User: What is the target, and where does the binder sit?

Expert: It is the Era-type G domain of the GTPase Era from Caulobacter vibrioides. A 91-residue minibinder lays its first helix across a largely hydrophobic sheet surface and pairs its first strand with a target strand. All structures and binding effects here are computed, with no experimental measurements behind them.

User: Here is the target: RAGFAAIIGAPNAGKSTLVNRMVGAKVSIVTQKVQTTRFPVRGVAIEGDTQIVLVDTPGIFSPRRRLDRAMVRAAWAGSEEAEATVHLVDVQAELASRADKATPGEYRSAQDVQTIIEGLKAADRKVILALNKIDGIKRDTLLAVAKDFFDTGVYSDVFMISASTGAGVEDLTAKLVSMMPE

And the starting binder, our first incumbent: DYERRYARAERRALRALLLALAALIGRQRRQTADEALGIPEVQVVMTPYEDADDGEIKFNYDIRVETRAGVRRRLTASERRFFERQMRRYQ

The two are predicted to dock like this:
């Protein structure tokens, strides 16, 4: 089995950390044309008999520019859709923003999350939610945030993870494996 | 018009290539018990050509792998046959 999974999210959501934890092999492709940099493959995750190509956008070859409503809708405008899309969210930034105690970067992260949700609604797409950076947060607090996100209607599943420690990443990976075609 | 044909052909080829390489890496990893012989990196050079028989834009693939032990090599004959089967599957 082999398929594509996209990991999207605001800057500093922890995408690179999650990808580095999941990736078992790097793939580099060079063509004769100068435009090879538009091929945003992060690597291959290998889980048993399943291989997952990790990409930056839900449309495998879609241009990616901004995370506004138009850009989120355009994320699926490429030739082929990834079998799964994960929206990675910095839950620390979300909580700080909700308490009006966020840094400027955390407020921007929360705004980017809202923009992505609005774009997902407009694109009529459901994706997997991964709440990242759960370390030190009470479970009841995480469940409340997860319910709020789920109630937006744009998520099919919710996972609570720490990309840096690996907590919950195995469960997320198993979900992605279950979505890969035979 | 050539540029559009090229872009379309390239996207199809890249999708199939990625799936075939992923399958190859997975198969190789499952078949070896020694992690030092596993493949943590693959490089591919794609070279376009027009097929004289149908006029379609197609690609040659020069595939190099690097094992965890640092050995750089081309695909074995068995690996190449498997890769080509996967390319046909995904195209």
């Amino acid at each position: 089995r082999a398929g594509f999974a996209a990991i999207i999210g605001a800057p500093n959501a922890g995408k690179s950390t999650l990808v580095n934890r999941m990736v078992g092999a790097k793939v580099s492709i060079v063509t004769q044309k100068v435009q090879t940099t538009r091929f945003p493959v992060r690597g291959v995750a290998i889980e048993g008999d399943t291989q997952i190509v990790l990409v930056d956008t839900p449309g495998i070859f879609s241009p990616r520019r901004r995370l506004d409503r138009a850009m989120v809708r355009a994320a699926w405008a490429g030739s082929e859709e990834a079998e799964a899309t994960v929206h990675l969210v910095d839950v620390q930034a979300e909580l700080a923003s909700r308490a009006d105690k966020a840094t400027p970067g955390e407020y921007r992260s929360a705004q980017d999350v809202q923009t992505i949700i609005e774009g997902l609604k407009a694109a009529d797409r459901k994706v997997i939610l991964a709440l990242n950076k759960i370390d030190g947060i009470k479970r009841d607090t995480l469940l409340a945030v997860a319910k709020d996100f789920f109630d937006t209607g744009v998520y099919s599943d919710v996972f609570m993870i720490s990309a840096s420690t690996g907590a919950g990443v195995e469960d997320l990976t198993a979900k992605l494996v279950s979505m890969m075609p035979e | 018009d050539y540029e559009r044909r090229y872009a379309r052909a390239e996207r199809r080829a890249l999708r199939a290539l990625l799936l075939a390489l992923a399958a190859l890496i997975g198969r190789q990893r499952r078949q070896t018990a020694d992690e030092a012989l596993g493949i943590p990196e693959v490089q591919v050079v794609m070279t376009p050509y027009e097929d004289a028989d149908d006029g379609e834009i197609k690609f040659n693939y020069d595939i190099r792998v690097e094992t965890r032990a640092g050995v750089r090599r081309r695909l074995t004959a068995s690996e190449r046959r498997f890769f080509e089967r996967q390319m046909r599957r995904y195209q």

What do the binder swaps Y6A and A23P do?

Expert: Predicted affinity decreases sharply. In the first helix, Y6 lay against target K33 and A23 grazed target Q51, but the mutant cannot be placed reliably. Proline may disrupt the helix, though the two effects cannot be separated.

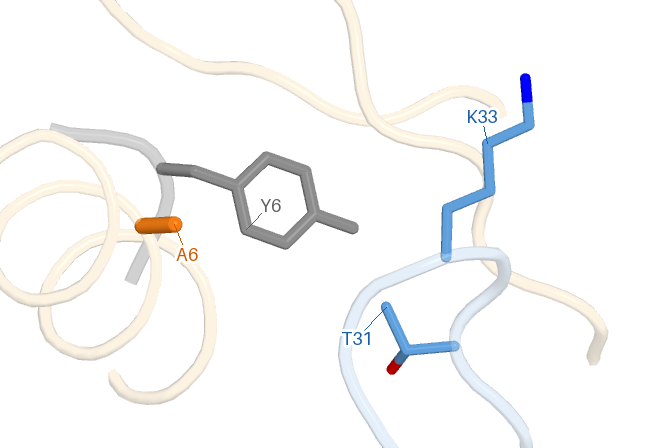
Y6A near target T31 and K33, with the old side chain gray, the new one orange and target residues blue. The close-ups each come from a single predicted structure, whose polar contacts are dashed; some don't hold up in repeat predictions, and the text doesn't count them.

User: What about R30Q with R89H?

Expert: Predicted affinity holds steady, so the incumbent stays. Binder position 30 trades its salt bridge to target D49 for a hydrogen bond, while position 89, in the second helix, loses its hydrogen bond to the backbone of target E182.

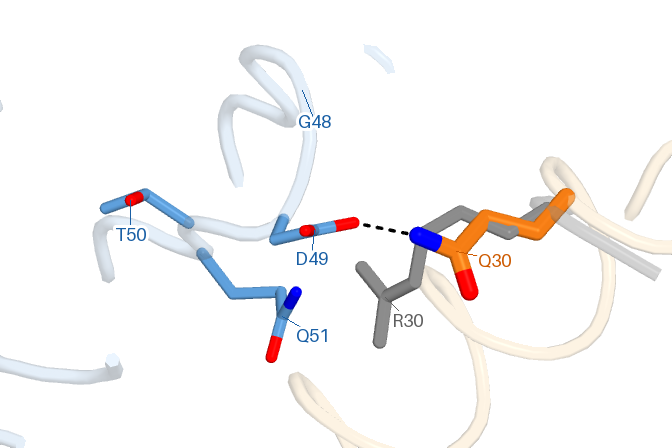
R30Q beside target G48, D49, T50 and Q51.

User: And V42S, in the pairing strand?

Expert: This mutant is a far poorer predicted binder. Backbone hydrogen bonds to target K26 and S28 survive, but binder I25 loses target I46. Valine favors strands more than serine does and may help hold this region in shape.

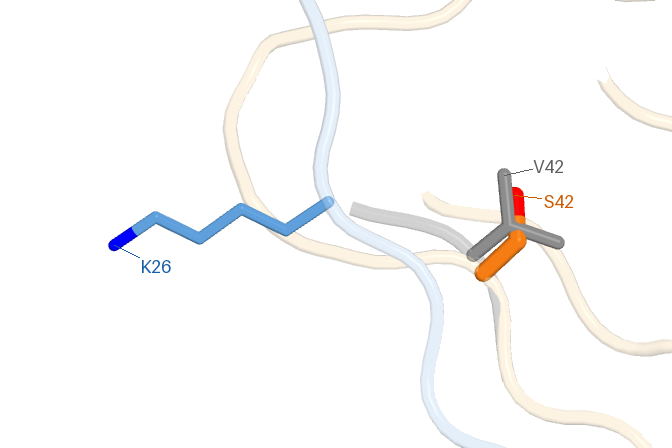
V42S beside target K26.

User: How do R29Q and R30A fare together?

Expert: They leave predicted binding about the same. These first-helix positions give up most of their contact with target I46 and the salt bridge to target D49, suggesting that neither arginine is essential.

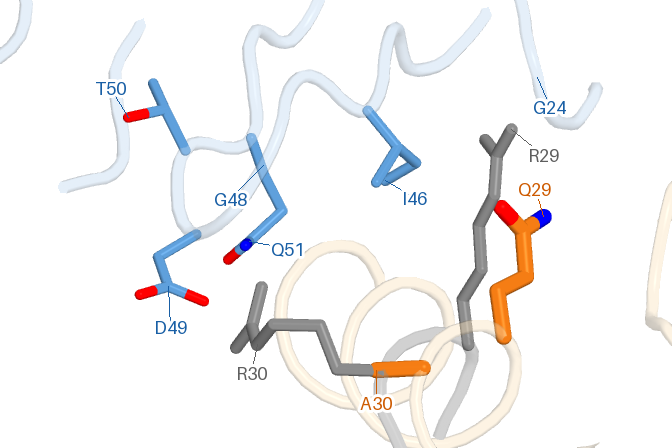
R29Q and R30A near target G24, I46 and D49.

User: What does L19I do?

Expert: It is expected to reduce affinity greatly. Leucine reaches from the helix to target A2, G3 and F4, whereas isoleucine misses G3. Comparable designs lose that contact harmlessly, so the cause may instead be isoleucine's branching near the backbone, which suits helices less well.

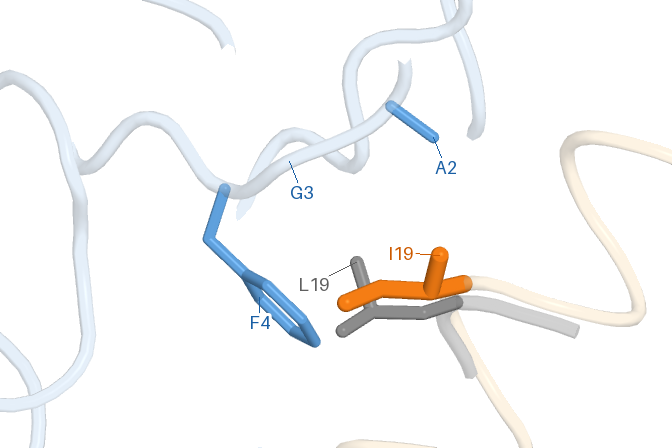
L19I against target A2, G3 and F4.

User: And R29P?

Expert: Predicted affinity hardly moves, although this position loses its contact with target I46. Proline is perhaps tolerated because the helix is nearly at its end.

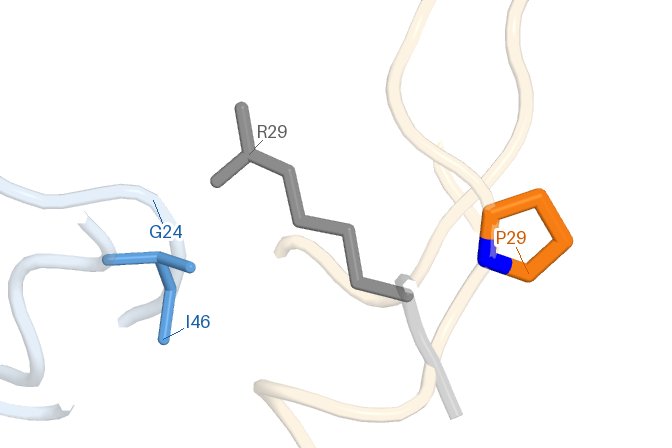
R29P near target G24 and I46.

User: What about T32S?

Expert: The mutant is a comparable predicted binder. Neither threonine nor serine makes lasting contact with the target from this loop.

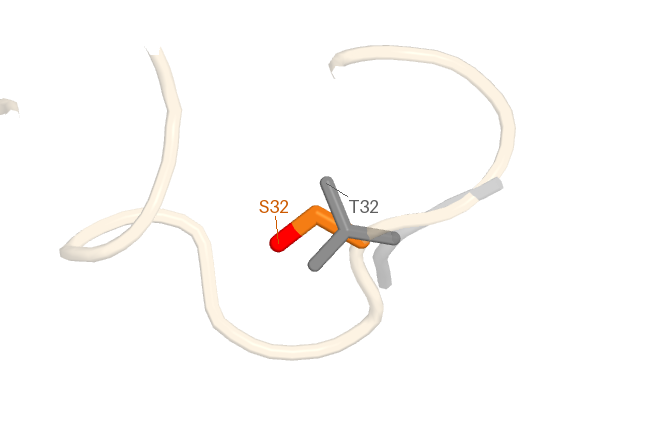
T32S, with no target residue close enough to draw.

User: And R30A alone?

Expert: No real change in affinity is expected. Alanine gives up the salt bridge to target D49 and the hydrogen bond to the backbone of target G48. Competition from water may make those polar contacts worth little.

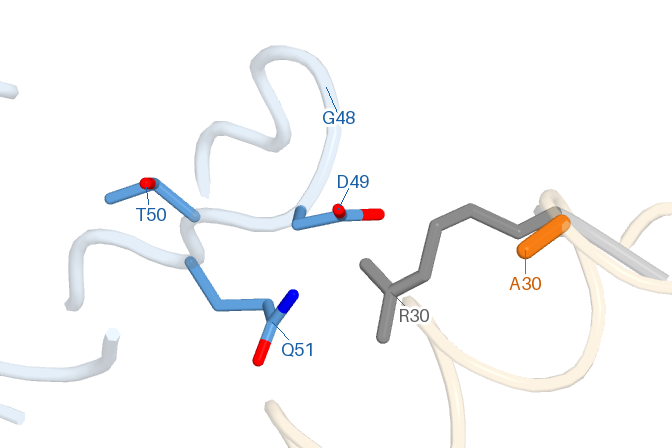
R30A beside target G48, D49, T50 and Q51.

User: What happens with A23K and Q43N?

Expert: Predicted affinity increases, and this mutant becomes the incumbent. Where alanine only brushed target Q51, the longer lysine reaches target A2. Strand position 43 skims target S28 before and after. The new contact may help, but neither swap is tested alone.

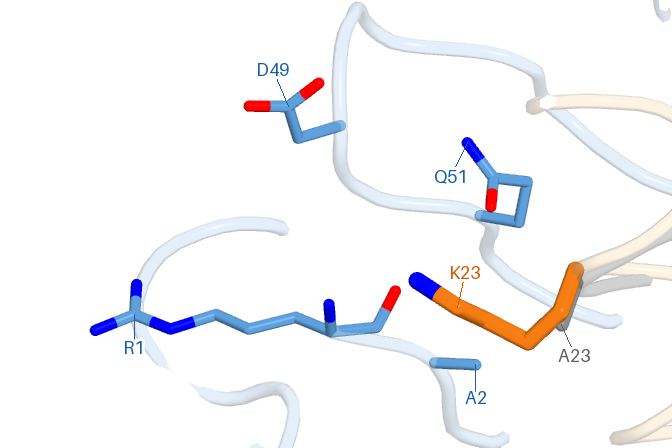
A23K near target R1, A2, D49 and Q51.

User: How does R11K compare with that incumbent?

Expert: Predicted binding is similar. Lysine keeps this helix position against target F61 and forms a salt bridge to target E81, while binder R15 loses its bridge to target E80, possibly an even trade.

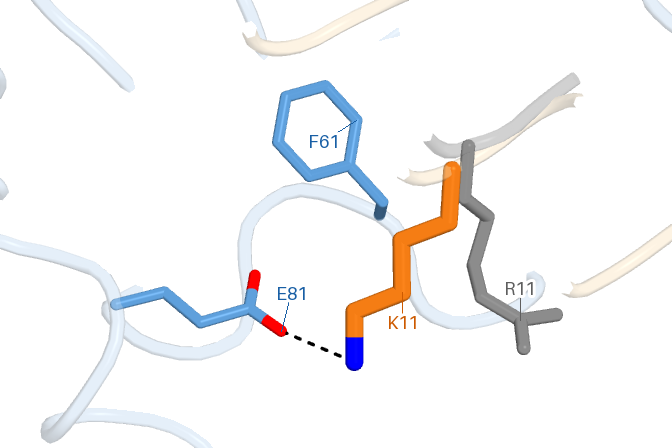
R11K beside target F61 and E81.

User: What about L18F with K23Y?

Expert: Expected affinity stays level. Binder F18 occupies leucine's hydrophobic patch, adding target V27 and F61 but losing F39. Binder Y23 hydrogen-bonds to the backbone of target R1 and A2. Both rings seem to fit, without a net benefit.

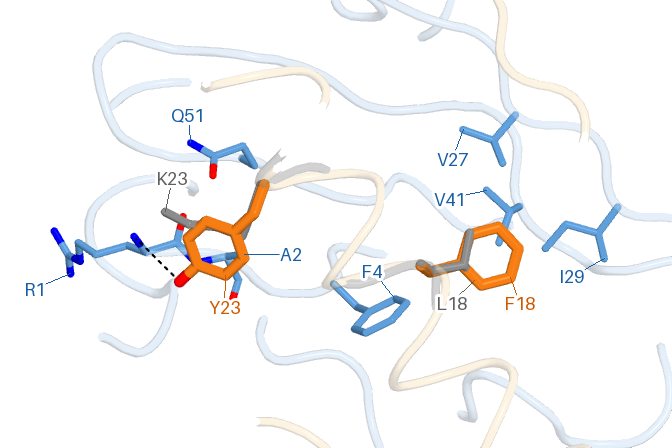
L18F and K23Y among target R1, A2, F4, V27, I29, V41 and Q51.

User: And G26A?

Expert: It is predicted to be neutral for binding and is not kept. The added methyl group firms up the helix's faint contact with target I46 and Q51, while binder R30 loses its polar links to target G48 and D49.

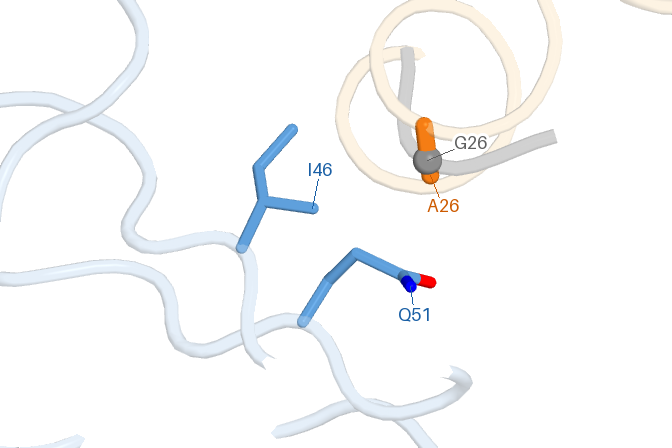
G26A against target I46 and Q51.

User: What do E3Q and T47S do?

Expert: They make little difference to predicted affinity. Helix position 3 loses a glancing contact with target K33, and strand position 47 turns a similar touch on target Q32 into a hydrogen bond.

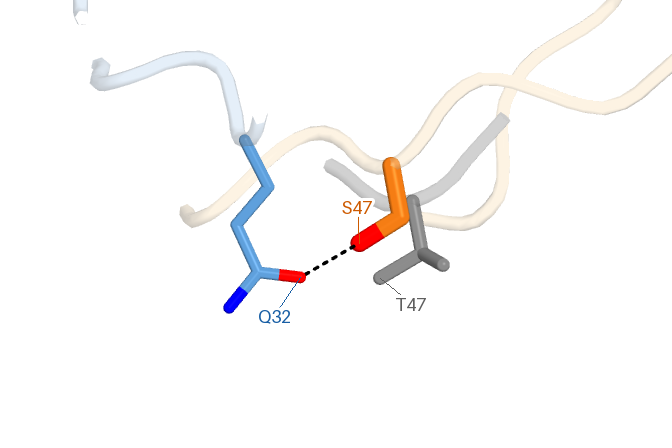
T47S beside target Q32.

User: What if G26A comes with P40A?

Expert: The pair is predicted to improve binding, and both swaps enter the incumbent. Binder A26 rests against target Q51, and A40 keeps proline's backbone hydrogen bond to target K26. Further along the strand, binder V44 and V45 gain contact with target I29 and V30, respectively. Since G26A alone was neutral, P40A seems to matter, by itself or in combination, perhaps by letting the strand settle more closely.

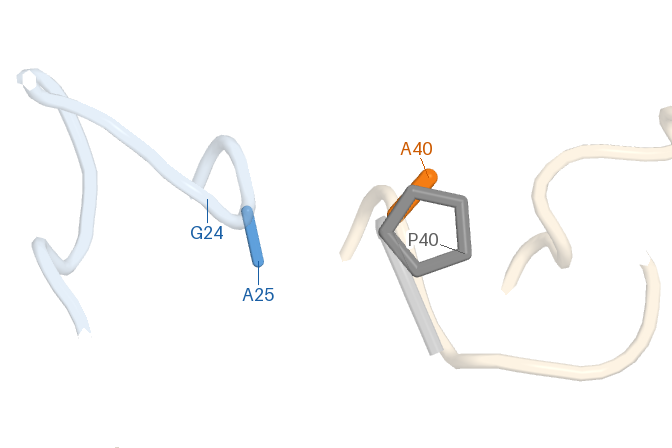
P40A near target G24 and A25.

User: How about L17Y with Y90W?

Expert: This mutant is a poorer predicted binder. Leucine sat against target I29, which tyrosine only grazes, and position 90 in the second helix loses its faint contact with target A2. A worse fit at 17 is plausible, but either swap could be responsible.

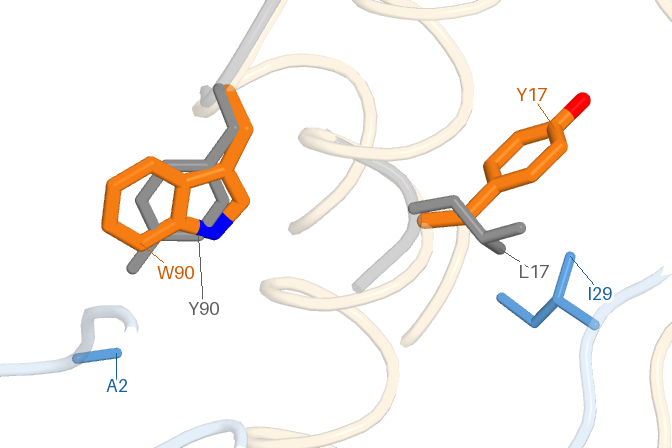
L17Y and Y90W with target I29 and A2.

User: And V42W?

Expert: It is predicted to impair binding. Backbone pairing with target K26 and S28 persists, but binder L14 loses target I29 and binder R15 loses target F4, so the bulky ring may shift the helix. Together with the serine result, this suggests a need for a compact, strand-favoring hydrophobic residue.

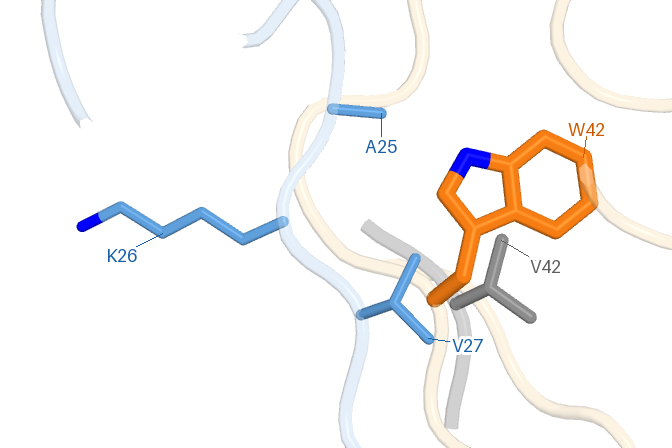
V42W beside target A25, K26 and V27.

User: What about K23A with N43H?

Expert: Predicted affinity is essentially unchanged. Position 23 loses hydrogen bonds to target Q51 and the target R1 backbone, while H43 gains one to target S28. These may offset each other, or the lysine may simply matter little.

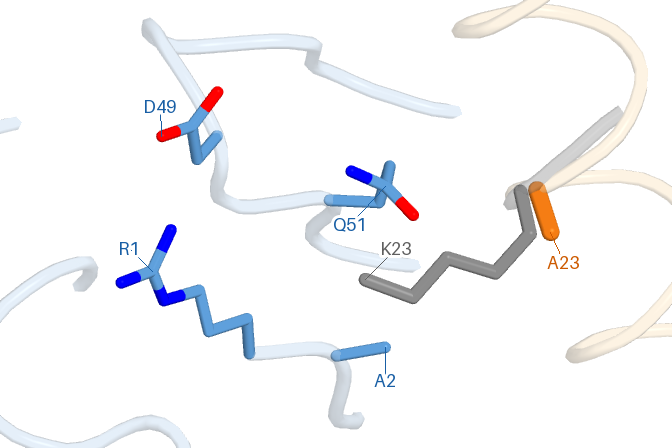
K23A near target R1, A2, D49 and Q51.

User: And R29Q on its own?

Expert: It is expected to enhance affinity, giving a new incumbent. Glutamine keeps arginine's hydrogen bond to the backbone of target G24 but no longer leans on target G24 or I46, and binder A26 now meets that isoleucine. Earlier mutants replacing this arginine were neutral, so the benefit may depend on the surrounding swaps.

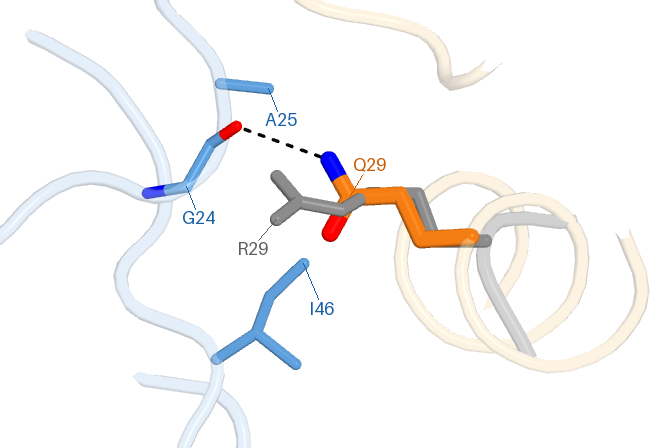
R29Q near target G24, A25 and I46.

User: What does Q29A do?

Expert: Predicted binding is about the same, and glutamine stays. Alanine loses the hydrogen bond to target G24 and only brushes target I46, so that bond is unlikely to explain glutamine's advantage over arginine.

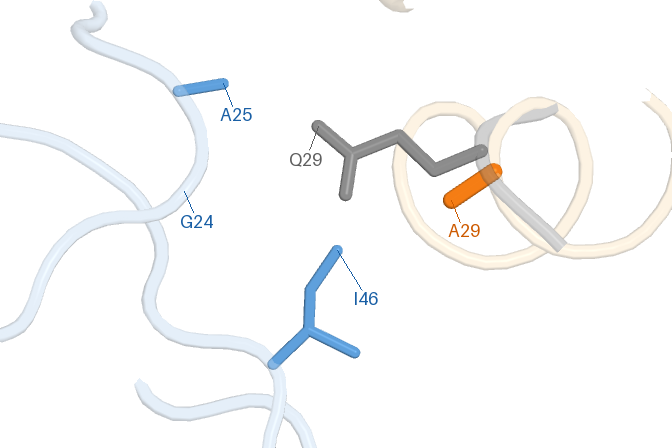
Q29A near target G24, A25 and I46.

User: Which design is best overall?

Expert: The incumbent carrying A23K, G26A, R29Q, P40A and Q43N is a far better predicted binder than the start, with a confidently modelled interface.

Its sequence is: DYERRYARAERRALRALLLALAKLIARQQRQTADEALGIAEVNVVMTPYEDADDGEIKFNYDIRVETRAGVRRRLTASERRFFERQMRRYQ

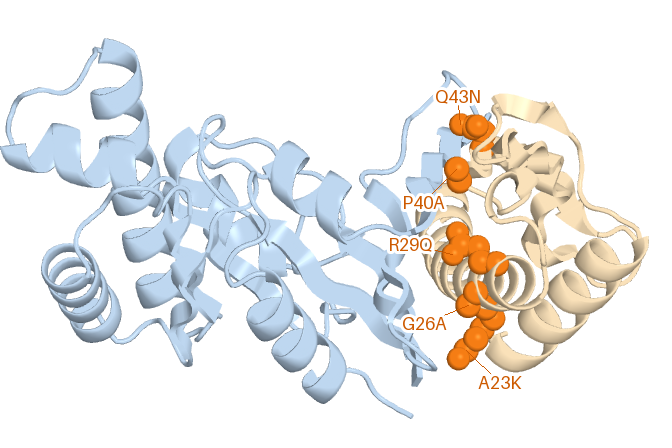
The final complex, with the target pale blue, the binder pale orange and side chains that differ from the start as orange spheres.

User: So what does this target want from a binder?

Expert: The predictions favor a hydrophobic helix face beside a paired strand. Binder L14, L17, L18 and L19 cover the patch around target F4, I29, F39 and F61, with R15 bridging to target E80 at the rim. Binder A22, I25 and A26 extend that face toward target V44, I46 and Q51. Binder positions 40, 42, 44 and 46 make backbone hydrogen bonds along target K26 to Q32.

In the binder, the predictions favor leucine at 19, valine at 42, alanines at 26 and 40 together, and, in that setting, glutamine or alanine over arginine at 29. Lysine at 23 and asparagine at 43 help as a pair but are replaceable. Adding or removing polar contacts at the rim generally changes little.

They disfavor isoleucine at 19 and serine or tryptophan at 42. Proline at 23 and tyrosine at 17 are also suspect, though each was tried only alongside another swap.